# Design review: a nanobody against a BrnT family toxin

The target was a BrnT family toxin from Alicyclobacillus, or possibly one domain of it.

Target sequence: MPPKFDWDVSNEEHISRHDVTPYEAEEAMTDPERVGFDAHDRDKKGVVGHTEEGRLLLVVYVVRNGMYRVITARDLNDREKRAFRRRSR

Starting nanobody (VHH): DVQLVESGGGVVQPGGSLRLSCVASGYTGTFFIMGWYRQAPGKEREKVAHIISTGTAFYADSAKGRFTISRDESKNTVYLQMNSLRPEDTAAYYCRAKRYRSSGQYWGQGTLVTVSS

The two are predicted to dock like this:
């Protein structure tokens, strides 16, 4: 099954504060070279991946009712970028 | 292809007002984000305000209470009403738009705003 995403005004507004569109978040979450991680919070998951244009995003999401619900999406800071490059090599 | 054209810049005295406009052409759908950035000489470009497709607006701290972003009914034009202008608002103001399904971003050419006596 292709992934399904749960978008509404609330999470769209939130990611827009970081200049991120829903489509960009979806691209990062489906990037073949993405790196996943579990957050300390039990129901939240993270991913680092590239958009089609090469923008590197950190996306935090939950899975509910078989759907991916983005909680936040933003650019990585310099420290996070260095950590990502080390892992993806 | 998509083009953004800004207008409404100029020279104004402190405490004055200006209204910037940005018209998008070459696209018939709805932009998810439209907004305004500015860049003063020797400084990095900074966000001023943006509005998303649902009509919700967001402002940088420097703009809150003085500037208002809005869109026309067709949603291809975005405005920035700037009131109570100060010399530190002097900058080139750039329009920006992002589509829902596009990973690209679009910028206008900029319009100059000068606040001085």
């Amino acid at each position: 099954m292709p992934p399904k995403f749960d978008w509404d005004v609330s999470n769209e507004e939130h990611i827009s504060r970081h200049d991120v569109t829903p489509y960009e978040a979806e691209e990062a979450m489906t990037d073949p070279e993405r790196v996943g991680f579990d957050a300390h919070d039990r129901d939240k998951k993270g991913v680092v991946g590239h958009t089609e244009e090469g923008r590197l995003l950190l996306v935090v999401y939950v899975v509910r009712n078989g759907m991916y619900r983005v909680i936040t999406a933003r650019d990585l800071n310099d420290r996070e970028k260095r950590a990502f490059r080390r892992r993806s090599r | 292809d998509v083009q953004l054209v800004e207008s409404g810049g100029g020279v104004v005295q402190p405490g004055g007002s200006l209204r910037l406009s940005c018209v998008a052409s070459g696209y018939t759908g709805t932009f998810f984000i439209m907004g305004w950035y500015r860049q003063a000489p020797g400084k990095e470009r900074e966000k001023v305000a943006h509005i998303i497709s649902t009509g919700t607006a967001f402002y940088a701290d420097s703009a809150k209470g003085r500037f208002t972003i809005s869109r026309d009914e067709s949603k291809n034009t975005v405005y920035l009403q700037m009131n109570s202008l100060r010399p530190e608002d002097t900058a080139a103001y750039y329009c920006r738009a992002k589509r829902y399904r596009s990973s690209g971003q679009y910028w206008g050419q900029g319009t100059l705003v000068t606040v001085s006596s």

Numbering is sequential along each chain and follows no antibody scheme. The site was largely helical and acidic, comprising target V9, E12, E13, S16, R17, P22, Y23, E24 and E27 in helices, D19, V20, T21 and E53 in loops, and W7 and R55 in strands.

Structures and the effect of each change on binding were computed, not measured. Each nanobody mutant was compared with its parent, the best design up to that point.

## 1. S53H

Binder S53, in CDR2, had no steady contact with the target. With histidine there, predicted affinity was far higher, and the mutant became the parent. H53 hydrogen-bonded to target E12, probably because the longer side chain reached a carboxylate that serine could not.

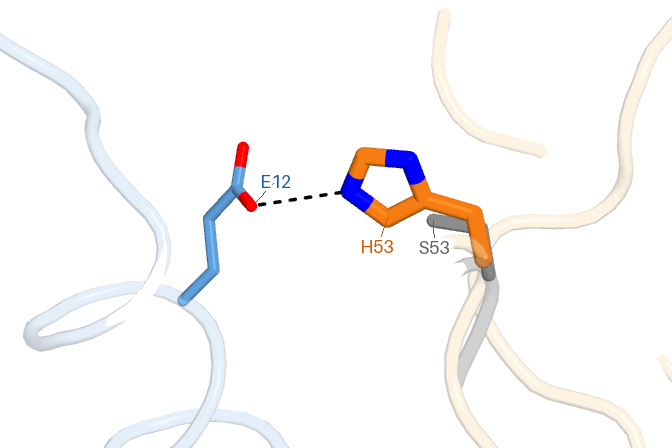
S53H beside target E12, with the old side chain gray, the new one orange and the target blue. The close-ups each come from a single predicted structure, whose polar contacts are dashed; some don't hold up in repeat predictions, and the text doesn't count them.

## 2. R101M

Methionine replaced CDR3 residue R101, which only grazed target Y23. Predicted binding was about the same, and the parent was kept. M101 made equally little contact, suggesting that the positive charge here was dispensable.

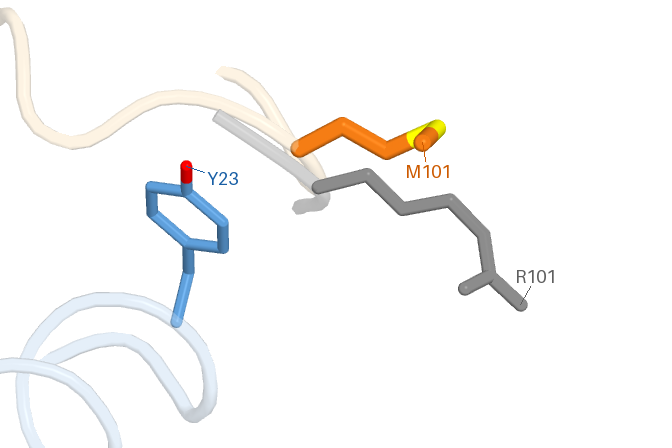
R101M beside target Y23.

## 3. I52Q

Binder I52, in CDR2, rested against target E13 and was changed to glutamine. The mutant came out far behind in the prediction. It could not be placed reliably on the target, so its contacts were unknown; losing a branched, nonpolar packing surface may have been responsible.

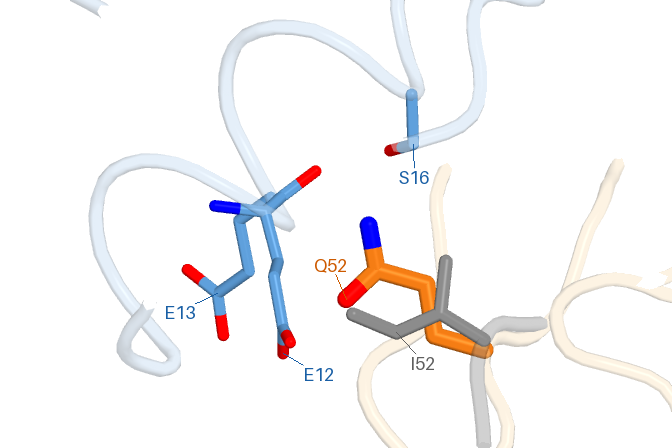
I52Q overlaid on the parent's pose, with target E12, E13 and S16.

## 4. F58Y

This change added a hydroxyl to the CDR2 ring lying against target E13 and R17. Predicted binding was much weaker. Y58 kept the R17 contact but lost E13, perhaps because accommodating the hydroxyl shifted the ring.

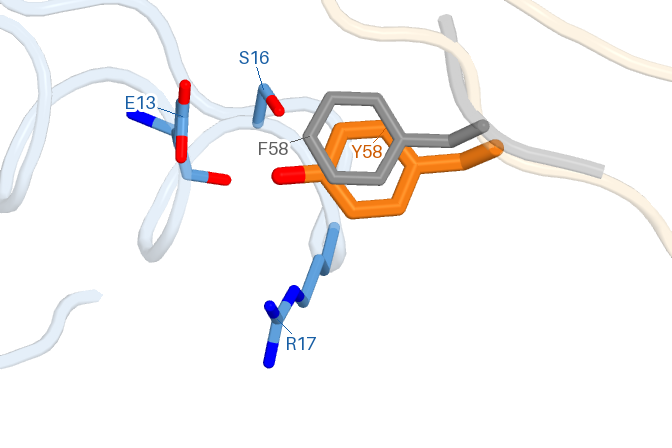
F58Y with target E13, S16 and R17.

## 5. R101Y

Binder R101, at the fringe of target Y23, was changed to tyrosine. The mutant was expected to be a stronger binder and became the parent, carrying S53H/R101Y. Y101 still scarcely met Y23, so the contacts did not explain the gain.

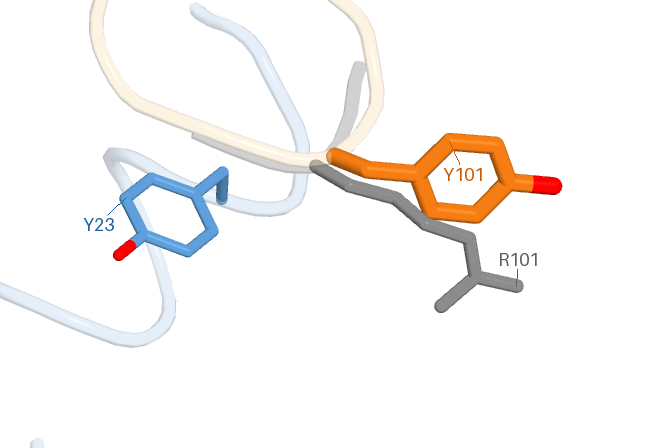
R101Y next to target Y23.

## 6. S103R

Arginine replaced CDR3 residue S103, which touched target Y23 and E53 and hydrogen-bonded to the latter. Predicted affinity was lower. R103 lay against target Y23, E52 and E53 and formed salt bridges with E27 and E52, but the E53 hydrogen bond was gone. The new ion pairs may not have repaid that loss and the cost of ordering a long side chain.

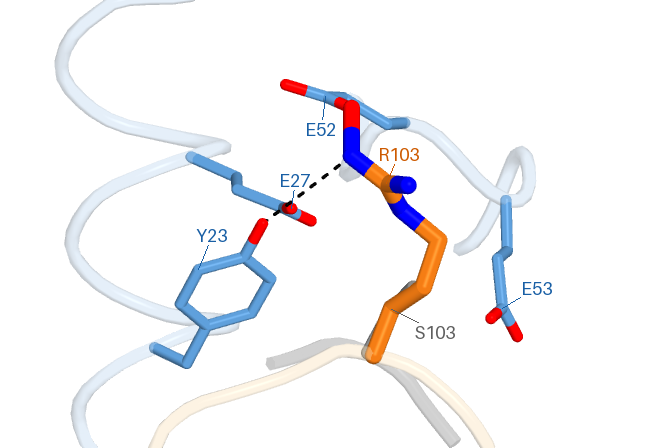
S103R among target Y23, E27, E52 and E53.

## 7. Y100R

Binder Y100, in CDR3, hydrogen-bonded to target E12 and leaned on E12 and P22. The arginine mutant came out behind in the prediction. R100 formed a salt bridge with E12, retained P22 and added a backbone-to-backbone hydrogen bond with target Y23. However, binder S103 lost its contacts with target E53, suggesting a costly shift of the loop.

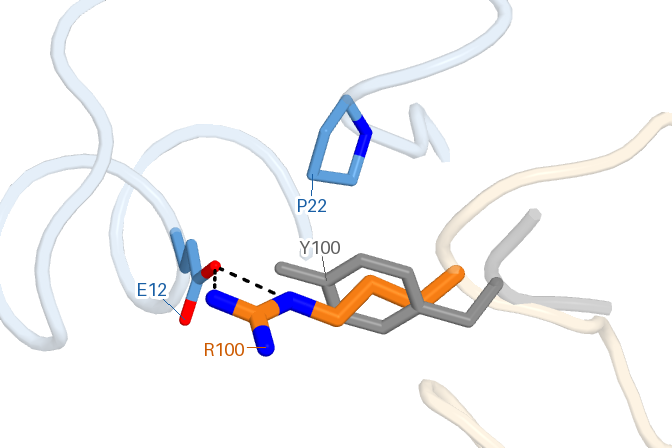
Y100R with target E12 and P22.

## 8. S103V

Valine took the place of binder S103, the neighbor of target Y23 and hydrogen-bond partner of target E53. Predicted binding was weaker. V103 touched both residues but had no hydroxyl to donate. Together with the arginine result, this pointed to the hydrogen bond as serine's useful contribution.

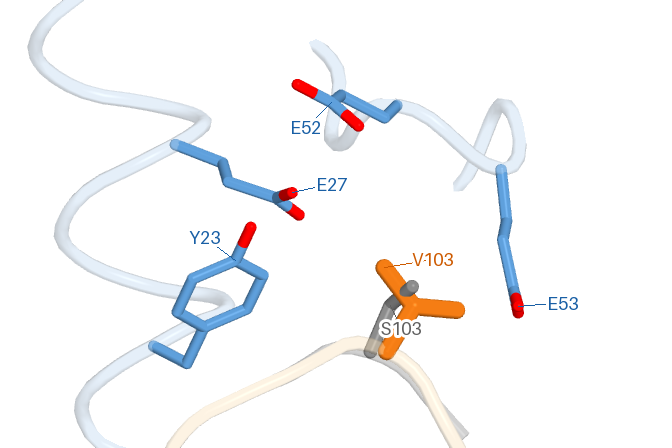
S103V among target Y23, E27, E52 and E53.

## 9. I52T

Binder I52, in contact with target E13, was changed to the smaller, more polar threonine. Predicted affinity was far lower. T52 only brushed target E13 and S16, although binder T54 gained a hydrogen bond to E13. Threonine preserved the branching, so isoleucine's nonpolar bulk was probably what mattered.

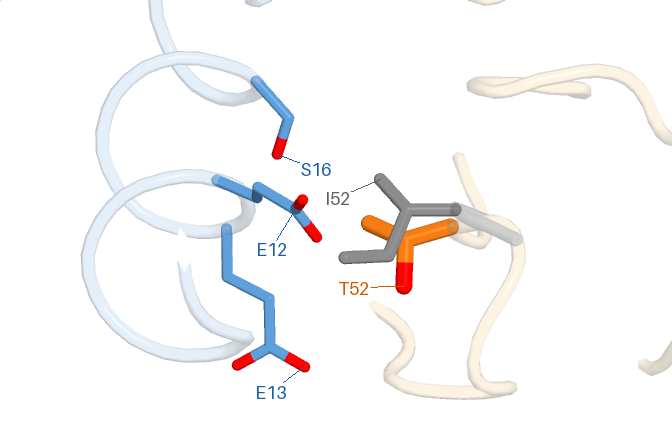
I52T with target E12, E13 and S16.

## 10. F32L

Leucine replaced CDR1 residue F32, whose ring spanned target E12, S16, T21 and P22. The mutant was expected to be a much weaker binder. No dependable model of its complex emerged. Leucine plausibly lacked the broad, flat face needed to cover that patch.

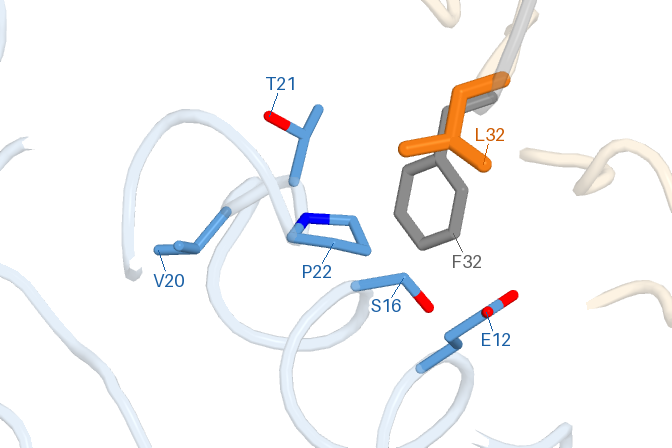
F32L with target E12, S16, V20, T21 and P22.

## 11. F58Y

Binder F58, still against target E13 and R17, was changed to tyrosine in the parent that now carried Y101. Predicted binding was again far weaker. Y58 held only R17, and binder H50 no longer packed against target S16. The hydroxyl seemed to fit poorly in either background.

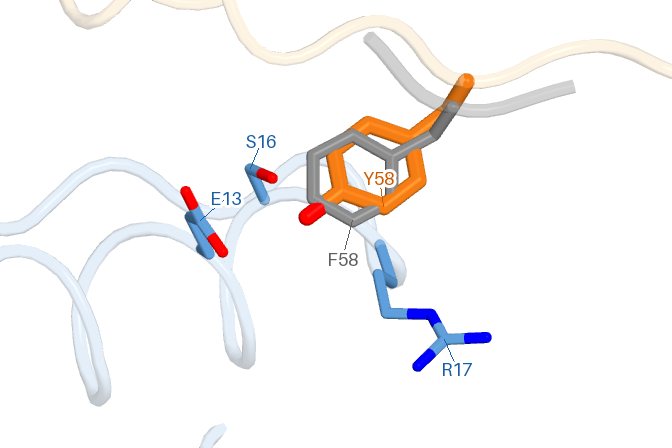
F58Y alongside target E13, S16 and R17.

## 12. H50M

Binder H50, in CDR2, sat against target S16 and hydrogen-bonded to it. Methionine there left the mutant far behind in the prediction. M50 contacted target R17 instead, while binder F58 lost target E13 and binder S103 lost target E53. The histidine's hydrogen bond may have helped to seat the wider interface.

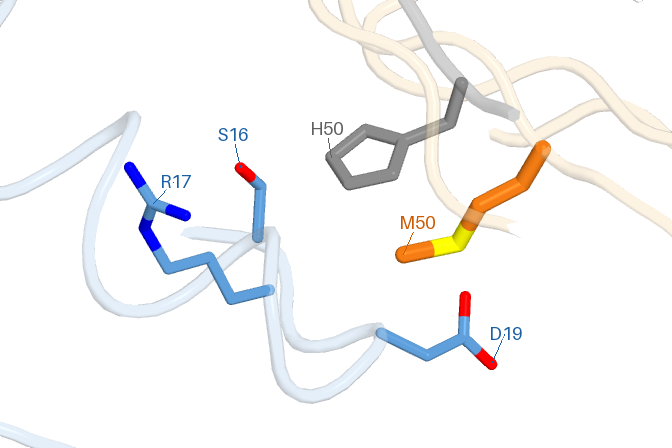
H50M with target S16, R17 and D19.

## 13. I52H

Histidine replaced binder I52 where it met target E13. Predicted affinity was much lower, and the binding geometry was too uncertain to assign contacts. With glutamine and threonine also disfavored, the position appeared to need a nonpolar side chain despite its acidic neighbor.

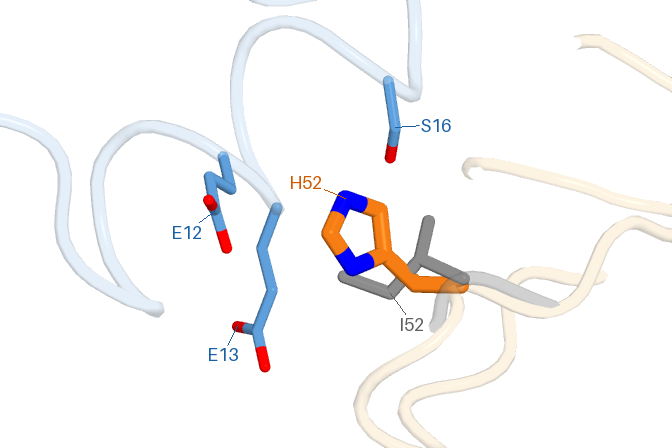
I52H overlaid on the parent's pose, with target E12, E13 and S16.

## 14. S102L

CDR3 residue S102, in marginal contact with target Y23, was changed to leucine. The mutant was expected to be a weaker binder. L102 made no more of Y23, and binder S103 lost its hydrogen bond to target E53. The added bulk may have displaced the loop.

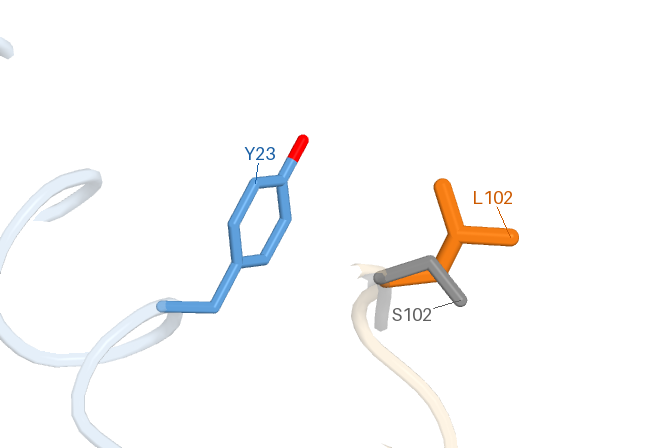
S102L beside target Y23.

## 15. T56R

Arginine replaced CDR2 residue T56, which rested on target E13 and hydrogen-bonded to it. Predicted binding was far weaker. R56 still touched E13 and formed a salt bridge with it, but also came close to target R17. Repulsion between the arginines and loss of threonine's hydrogen bond probably outweighed the bridge.

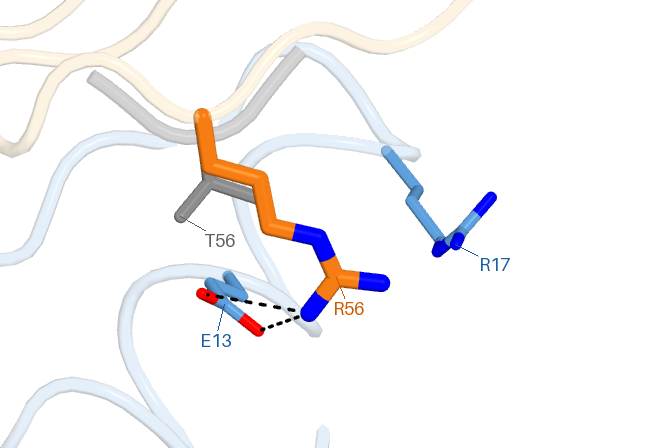
T56R with target E13 and R17.

## 16. R99T

CDR3 residue R99, which hardly reached target T21, was changed to threonine. The mutant came out ahead in the prediction and became the parent. T99 made similarly little contact, and binder S103 stopped packing against target E53 while keeping its hydrogen bond. Nothing in these contacts accounted for the gain.

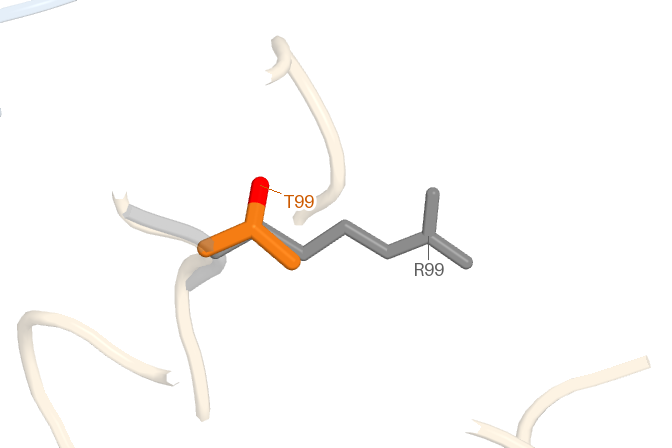
R99T, with no target residue near enough to be drawn.

## 17. H53S

Binder H53, which lay against target E12 and hydrogen-bonded to it, was returned to serine. Predicted affinity was far lower, so histidine stayed. S53 again found no steady partner, although binder S103 regained its packing against target E53. The reversal supported the value of reaching E12, even with the CDR3 changes present.

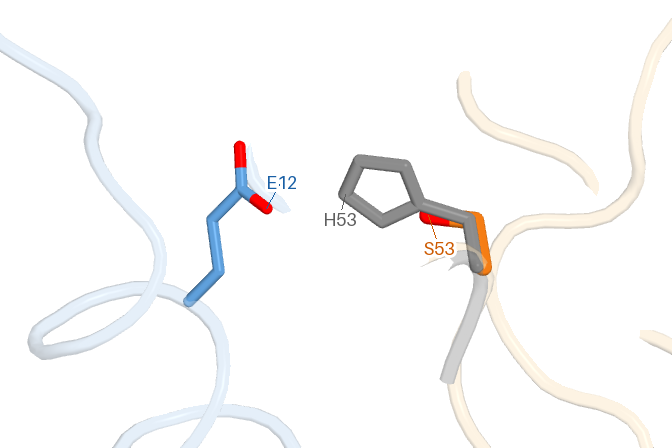
H53S beside target E12.

## The resulting design

The best design was S53H/R99T/R101Y. Its predicted binding was far stronger than that of the starting nanobody, and its interface was modelled with confidence.

Final sequence: DVQLVESGGGVVQPGGSLRLSCVASGYTGTFFIMGWYRQAPGKEREKVAHIIHTGTAFYADSAKGRFTISRDESKNTVYLQMNSLRPEDTAAYYCRAKTYYSSGQYWGQGTLVTVSS

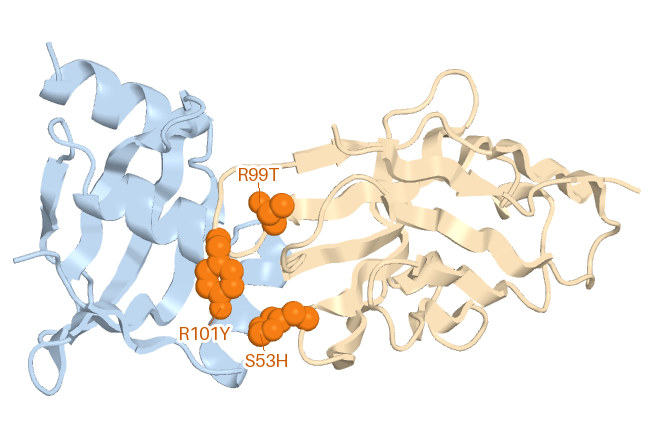
The final complex, with the target pale blue, the binder pale orange and the side chains of S53H/R99T/R101Y as orange spheres.

## What this target wants from a binder

The predictions favored a closely fitted CDR2 along the target helix bearing E12, E13, S16 and R17. Binder H53, T56 and H50 supplied hydrogen bonds to target E12, E13 and S16, respectively. Nonpolar packing came from binder I52 and F58, with F32 of CDR1 extending across to target T21 and P22.

In CDR3, the predictions favored tyrosine at 100, against target E12 and P22, and a small hydrogen-bond donor at 103, facing target E53. Binder R96 and K98 formed salt bridges with target D19, and K98 also with target E24, though neither was varied. Threonine at 99 and tyrosine at 101 were preferred to arginine despite minimal contact.

The predictions disfavored polar replacements at binder position 52, a ring hydroxyl at 58, leucine at 32 or 102, methionine at 50 and valine at 103. They also argued against adding positive charge simply because the site is acidic: arginine at 56, 100 or 103 made new salt bridges, yet lowered predicted affinity each time.